Our target was a MoaD/ThiS family protein from Thermofilum sp.

Target sequence: MSAISVRLKILPPLAKSGTIERDYSLTGARLIDVLQLAHEEGLTDMGKIVDGKEIREGVVVLVNGKTVYEIDYKLDTNSKVVILPLVTGG

Starting binder: DNFTVNEIVDYVIYLLEFILDLATKKKKSGIVTLNLTFELEGKKVKVTIEVEIDAKNKKIKLLKQKIEDSLGYADELKEKLSKRIKEEFEN

Every structure and binding outcome here was predicted by computation, not measured.

## Candidate 1

We began with Leu15Ile+Glu17Trp+Phe18Ser, in the binder's first helix. Phe18 had rested against target Val60, Thr67 and Leu86, while the other two only grazed the target. Our calculations indicated that these changes strongly disfavored complex formation. No reliable pose emerged, perhaps because serine could not cover that largely hydrophobic patch.

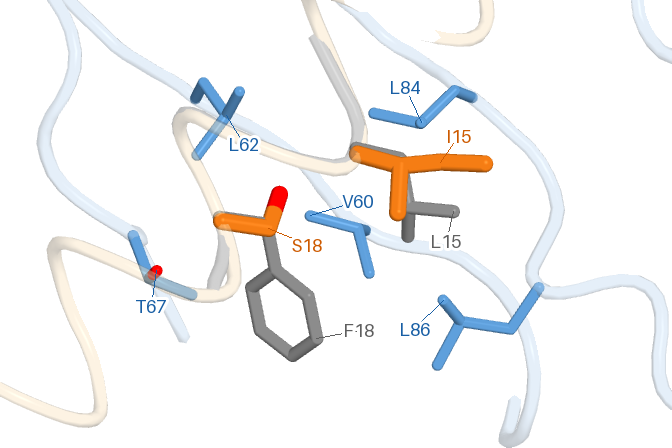
Phe18Ser+Leu15Ile overlaid on the baseline pose, with old side chains gray, new ones orange, and target residues including Val60 and Leu86 blue. Dashes in these pictures mark polar contacts in a single prediction; some don't hold up in repeat predictions, and the text doesn't count them.

## Candidate 2

Next came Asp1Val+Glu17Gln+Lys25Val. Asp1, in the opening loop, had touched target Pro12 and Pro13; the others made marginal contacts. The variant showed essentially unchanged predicted binding, and the baseline stayed. Valine met the same prolines, suggesting that this contact needed no charge.

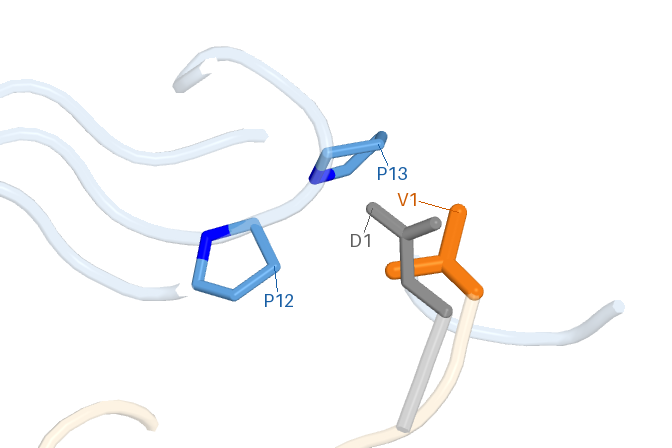
Asp1Val beside target Pro12 and Pro13.

## Candidate 3

Asp1Lys+Phe3Tyr+Asp21Pro altered two loop residues touching target Pro12, plus a helical aspartate hydrogen-bonded to target Thr67. My guess from the modelling was much weaker binding. The binder could not be placed confidently; proline may have both removed those bonds and distorted the helix.

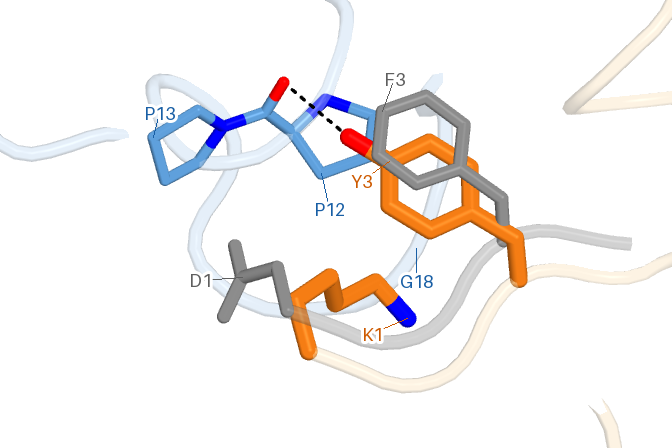
Asp1Lys+Phe3Tyr near target Pro12, Pro13 and Gly18.

## Candidate 4

Glu7Gln+Glu17Asp+Phe18Asn changed Glu7, which hydrogen-bonded to target Thr19, along with peripheral Glu17 and the ring over target Val60. With these changes, the complex was predicted to form far less readily. There was no dependable pose, but a polar replacement for Phe18 was again a suspect.

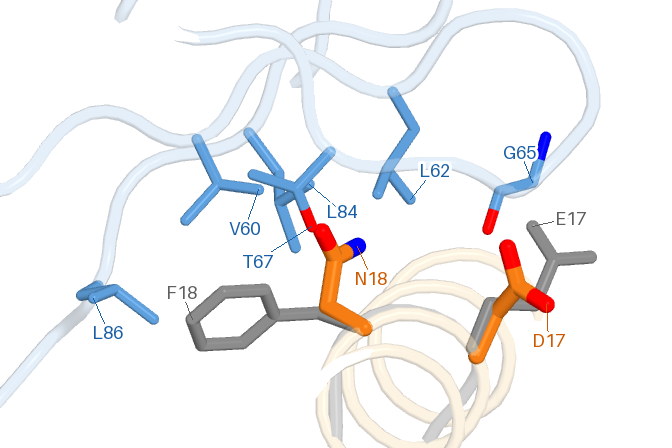
Phe18Asn+Glu17Asp overlaid on the baseline pose, near target Val60, Leu62 and Gly65.

## Candidate 5

Now consider Phe3Met+Tyr14Trp. Phe3 had touched target Pro12, while Tyr14, mid-helix, lay across the target's strands and hydrogen-bonded to its Lys9 and Lys80. In this variant, modelled recognition was far poorer. No convincing pose appeared; tryptophan possibly fitted badly between the lysines.

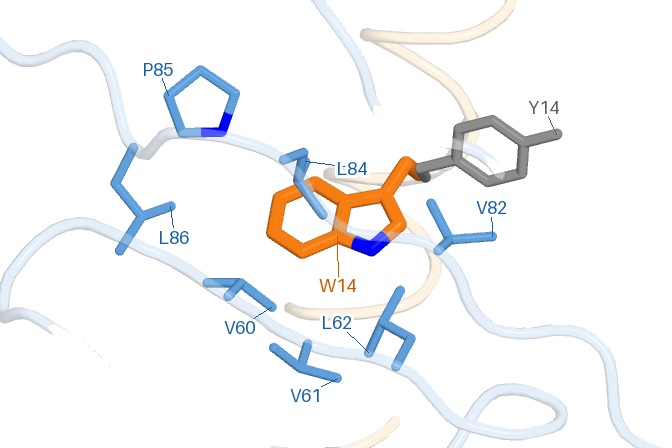
Tyr14Trp overlaid on the baseline pose, near target Leu62, Val82 and Leu84.

## Candidate 6

Asp10Ser+Phe18Met+Lys25Ala replaced a salt-bridge partner of target Lys9, the ring over target Val60, and a lysine skimming target Tyr69. Given these changes, the model expected greatly diminished binding. Without a trustworthy pose, I could only suspect the lost charge, the lost ring, or both.

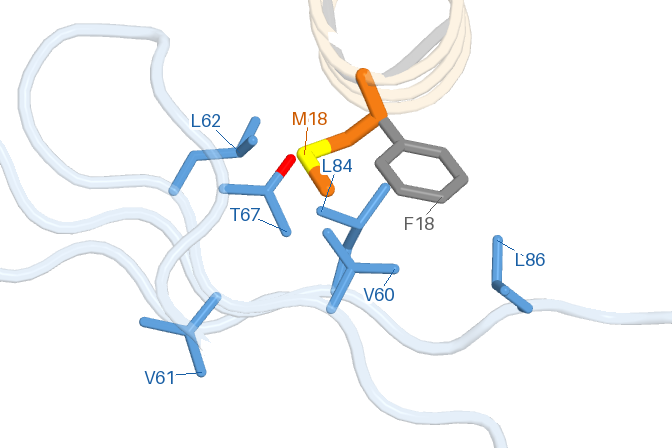
Phe18Met overlaid on the baseline pose, near target Val60, Thr67 and Leu86.

## Candidate 7

In Phe3Trp+Lys25Arg, the old phenylalanine had touched target Pro12, and the lysine had brushed target Thr67 and Tyr69. Our calculations indicated that the pair favored complex formation, and it became the baseline. Trp3 kept the proline contact, while Arg25 hydrogen-bonded to the backbone of target Thr67. Either the broader ring or the new bond could have helped.

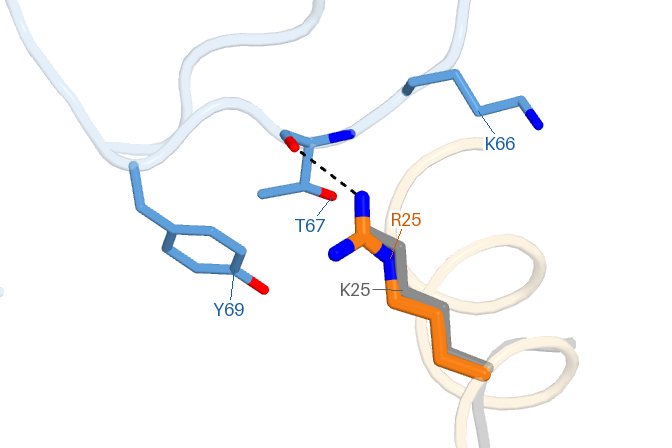
Lys25Arg beside target Lys66, Thr67 and Tyr69.

## Candidate 8

Glu7Asp+Asp10Glu+Tyr14Glu ran along one helix face, where Glu7 had engaged target Thr19, Asp10 target Lys9, and Tyr14 target Lys9 and Lys80. The variant showed improved predicted binding, and all three changes were carried forward.

Asp7 kept the hydrogen bonds to Thr19 and also nestled against target Pro12 and Gly18. Glu10 retained the Lys9 salt bridge, though it sat near the target's like-charged Glu21. Glu14 formed salt bridges with both lysines while still touching target Val82 and Leu84. Better charge pairing was a plausible reason, though no change was tested alone.

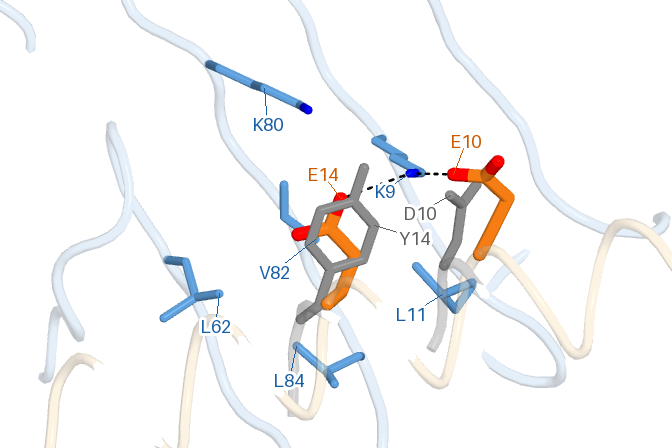
Tyr14Glu+Asp10Glu near target Lys9, Lys80, Val82 and Leu84.

## Candidate 9

Asp7Glu+Lys43Glu+Ile49Leu restored glutamate beside target Thr19 and changed two strand residues lacking stable target contacts. The complex was predicted to form much less readily. Glu7 still bonded to Thr19 but left target Pro12 and Gly18. The shorter acid probably fitted that loop better, although the strand changes might have affected the binder's fold.

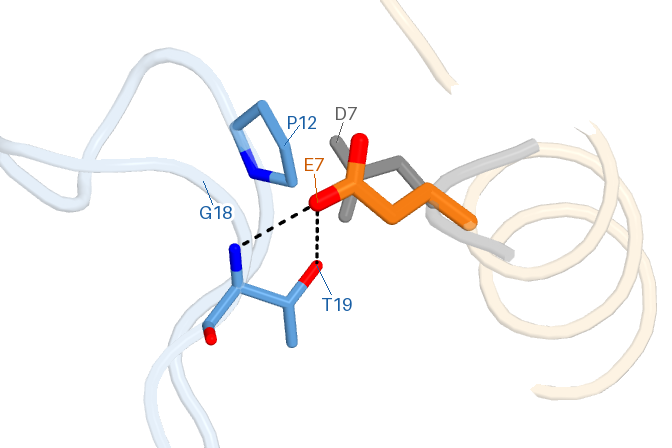
Asp7Glu beside target Pro12, Gly18 and Thr19.

## Candidate 10

Then came Trp3Met+Glu14Asp+Lys43Glu. Trp3 had touched target Pro12 and Thr88, Glu14 had bridged both target lysines, and Lys43 had no steady partner. Computed recognition was far poorer. Met3 lost Thr88, and Asp14 lost target Lys80 and Leu84, suggesting that charge at position 14 also needed reach.

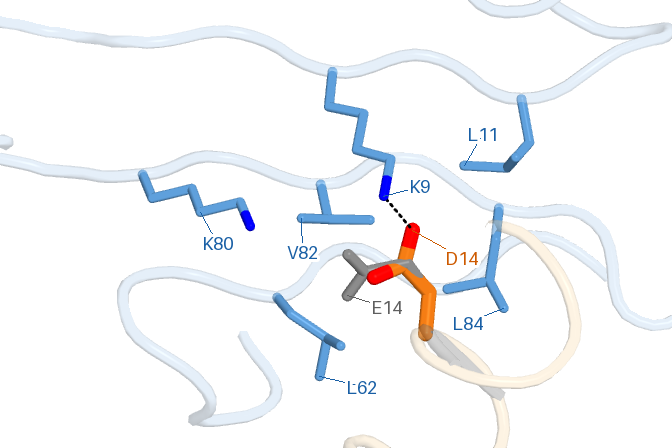
Glu14Asp near target Lys9, Lys80 and Leu84.

## Candidate 11

Tyr11Ala+Leu15Gln+Thr37Val included a tyrosine that lay against target Leu11, Leu84 and Pro85 and hydrogen-bonded to the nearby backbone. Leu15 had touched target Leu84, and Thr37 had bonded to target Thr88. My reading of the prediction was that binding weakened sharply. Gln15 gained a bond to the backbone of target Val87, but Val37 disengaged and Ala11 hardly reached the target, probably leaving hydrophobic surface uncovered.

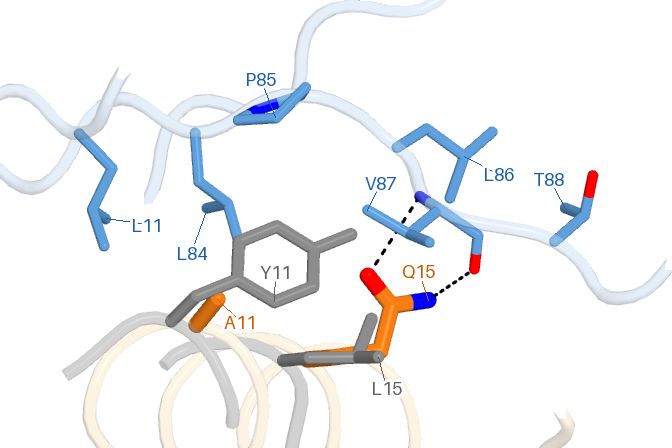
Tyr11Ala+Leu15Gln near target Leu11, Leu84, Pro85 and Val87.

## Candidate 12

Tyr11Trp+Glu14Phe changed that same tyrosine and the glutamate between the target's lysines. The model expected greatly diminished binding. Both rings made broad contact, but Trp11 lost the hydrogen bond to target Leu86, and Phe14 could form no salt bridges. Extra packing apparently could not replace those polar interactions.

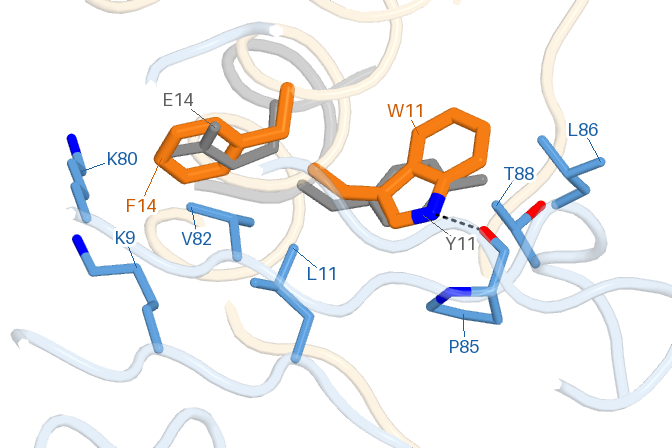
Tyr11Trp+Glu14Phe near target Lys9, Lys80, Pro85 and Leu86.

## Candidate 13

Glu14Leu+Arg25Met replaced the lysine-bridging glutamate and an arginine then hydrogen-bonded to target Tyr69. Our calculations indicated that this strongly disfavored complex formation. Leu14 touched target Leu11 and Val82, Met25 merely grazed Tyr69, and binder Asp7 lost contacts too. Again, the missing salt bridges probably contributed.

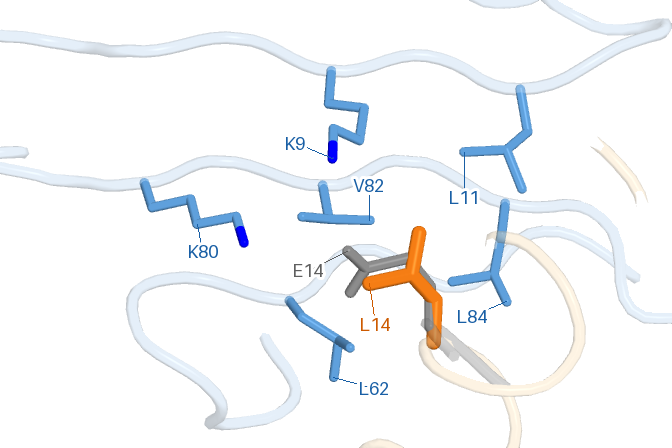
Glu14Leu near target Lys9, Leu11, Lys80 and Val82.

## Candidate 14

Asp7Asn+Asp21Glu+Arg25Tyr changed the hydrogen-bond partners of target Thr19, Thr67 and Tyr69, respectively. The variant showed much reduced predicted binding. Asn7 kept only target Pro12, binder Glu21 lost the bond to Thr67's backbone, and Tyr25 had no lasting contact. I inferred that even conservative swaps could upset hydrogen-bond geometry.

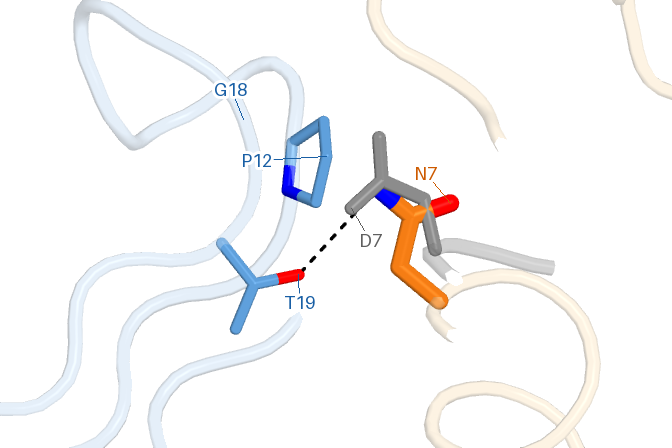
Asp7Asn beside target Pro12, Gly18 and Thr19.

## Candidate 15

Leu15Arg+Leu20Lys+Leu22Gln replaced three helix leucines, of which only Leu15 had steadily touched the target, at Leu84. My guess from the calculations was stronger binding, and this became the baseline. Arg15 lay along target Leu84 and Leu86 and hydrogen-bonded to the latter's backbone. Gln22 bonded to target Thr67 and Tyr69, while Lys20 stayed uninvolved. The gain plausibly came from adding hydrogen bonds while arginine's long stem preserved packing.

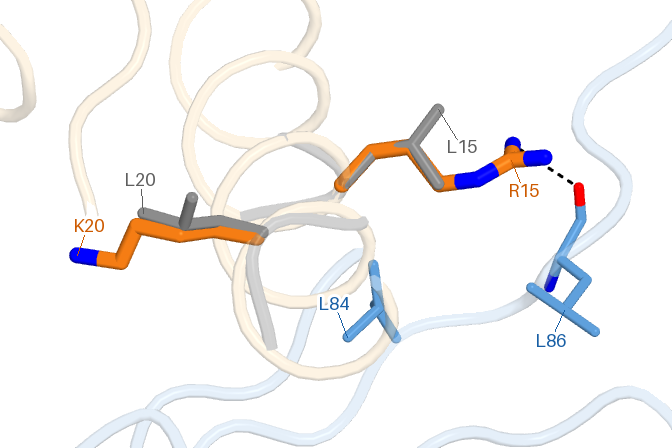
Leu15Arg+Leu20Lys with target Leu84 and Leu86.

## Candidate 16

Asp7Val+Glu14Trp+Phe38Gln changed the acids facing the target's Thr19 and lysines, plus a strand residue touching its Thr88. The complex was expected to form far less readily. No credible pose remained to explain why, although losing both acids seemed a likely cause.

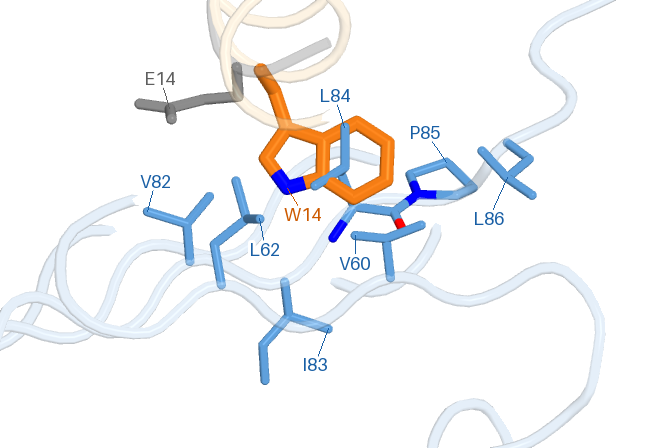
Glu14Trp overlaid on the baseline pose, near target Leu62, Val82 and Leu84.

## Candidate 17

In Asp7Thr+Arg15Tyr+Lys44Ser, the old residues had hydrogen-bonded to the target backbone at Thr19, Leu86 and Gly90, respectively. Modelled recognition was poorer. Tyr15 still lay against target Leu84 and Leu86, but Thr7 made only glancing contact and Ser44 nothing steady. Losing those backbone bonds probably mattered.

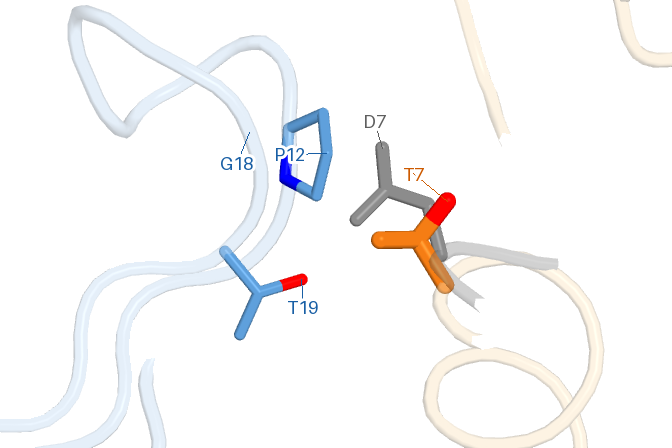
Asp7Thr beside target Pro12, Gly18 and Thr19.

## Candidate 18

Asp7Leu+Glu10Thr replaced the partners of target Thr19 and Lys9. Given this pair, the model expected severely diminished binding. The binder shifted, putting Leu7 against target Leu11, Pro85 and Leu86, and Thr10 against target Leu11 and Leu84. The acids may have been holding the helix in register.

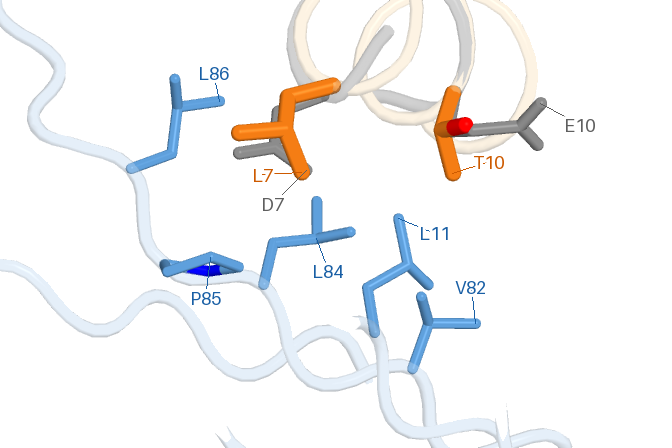
Asp7Leu+Glu10Thr near target Leu11, Leu84 and Leu86, with the old binder overlaid on the new pose.

## Candidate 19

Asp21Val+Glu39Lys changed the aspartate engaging target Lys66 and Thr67, and a strand residue just brushing target Gly90. Our calculations indicated that the pair strongly disfavored complex formation. The pose was uncertain, but valine's inability to make the aspartate's hydrogen bonds offered one explanation.

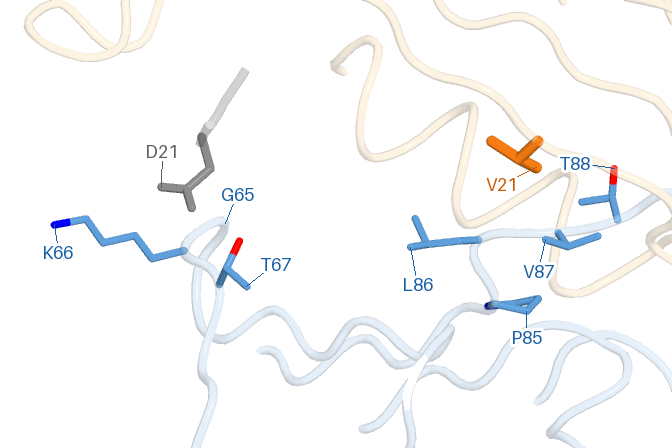
Asp21Val overlaid on the baseline pose, near target Gly65, Lys66 and Thr67.

## What the predictions favored

The best design was candidate 15, carrying Phe3Trp+Glu7Asp+Asp10Glu+Tyr14Glu+Leu15Arg+Leu20Lys+Leu22Gln+Lys25Arg. Its predicted binding was far better than the starting binder's, and its interface was confidently modelled.

Final sequence: DNWTVNDIVEYVIERLEFIKDQATRKKKSGIVTLNLTFELEGKKVKVTIEVEIDAKNKKIKLLKQKIEDSLGYADELKEKLSKRIKEEFEN

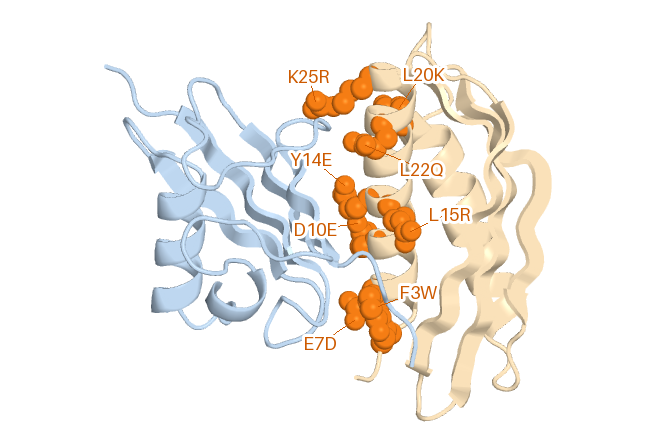
The final complex, with the target pale blue, the binder pale orange, and side chains that differ from the start as orange spheres.

So what did this target want? The predictions favored a helix with hydrophobic packing at its center and well-placed polar groups around it. Binder Tyr11 covered target Leu11, Leu84 and Pro85 while bonding to the backbone, and Phe18 covered target Val60, Leu62 and Leu86. The acids seemed to need particular lengths: short Asp7 and Asp21 for target Thr19 and Thr67, and longer Glu14 to span target Lys9 and Lys80, with Glu10 also pairing with Lys9.

Around that core, the favored design placed aromatic Trp3 on target Pro12 and used long hydrogen-bond donors: Arg15 for the backbone of target Leu86, and Gln22 and Arg25 for the target loop containing Thr67. Binder strand residues Thr37, Phe38 and Lys44 held the target's tail.

Because the changes came in groups, these individual preferences remained inferences. Still, the predictions argued against giving up the rings at binder positions 11 and 18, putting hydrophobic side chains in place of the acids at 7, 14 and 21, and treating aspartate and glutamate as interchangeable.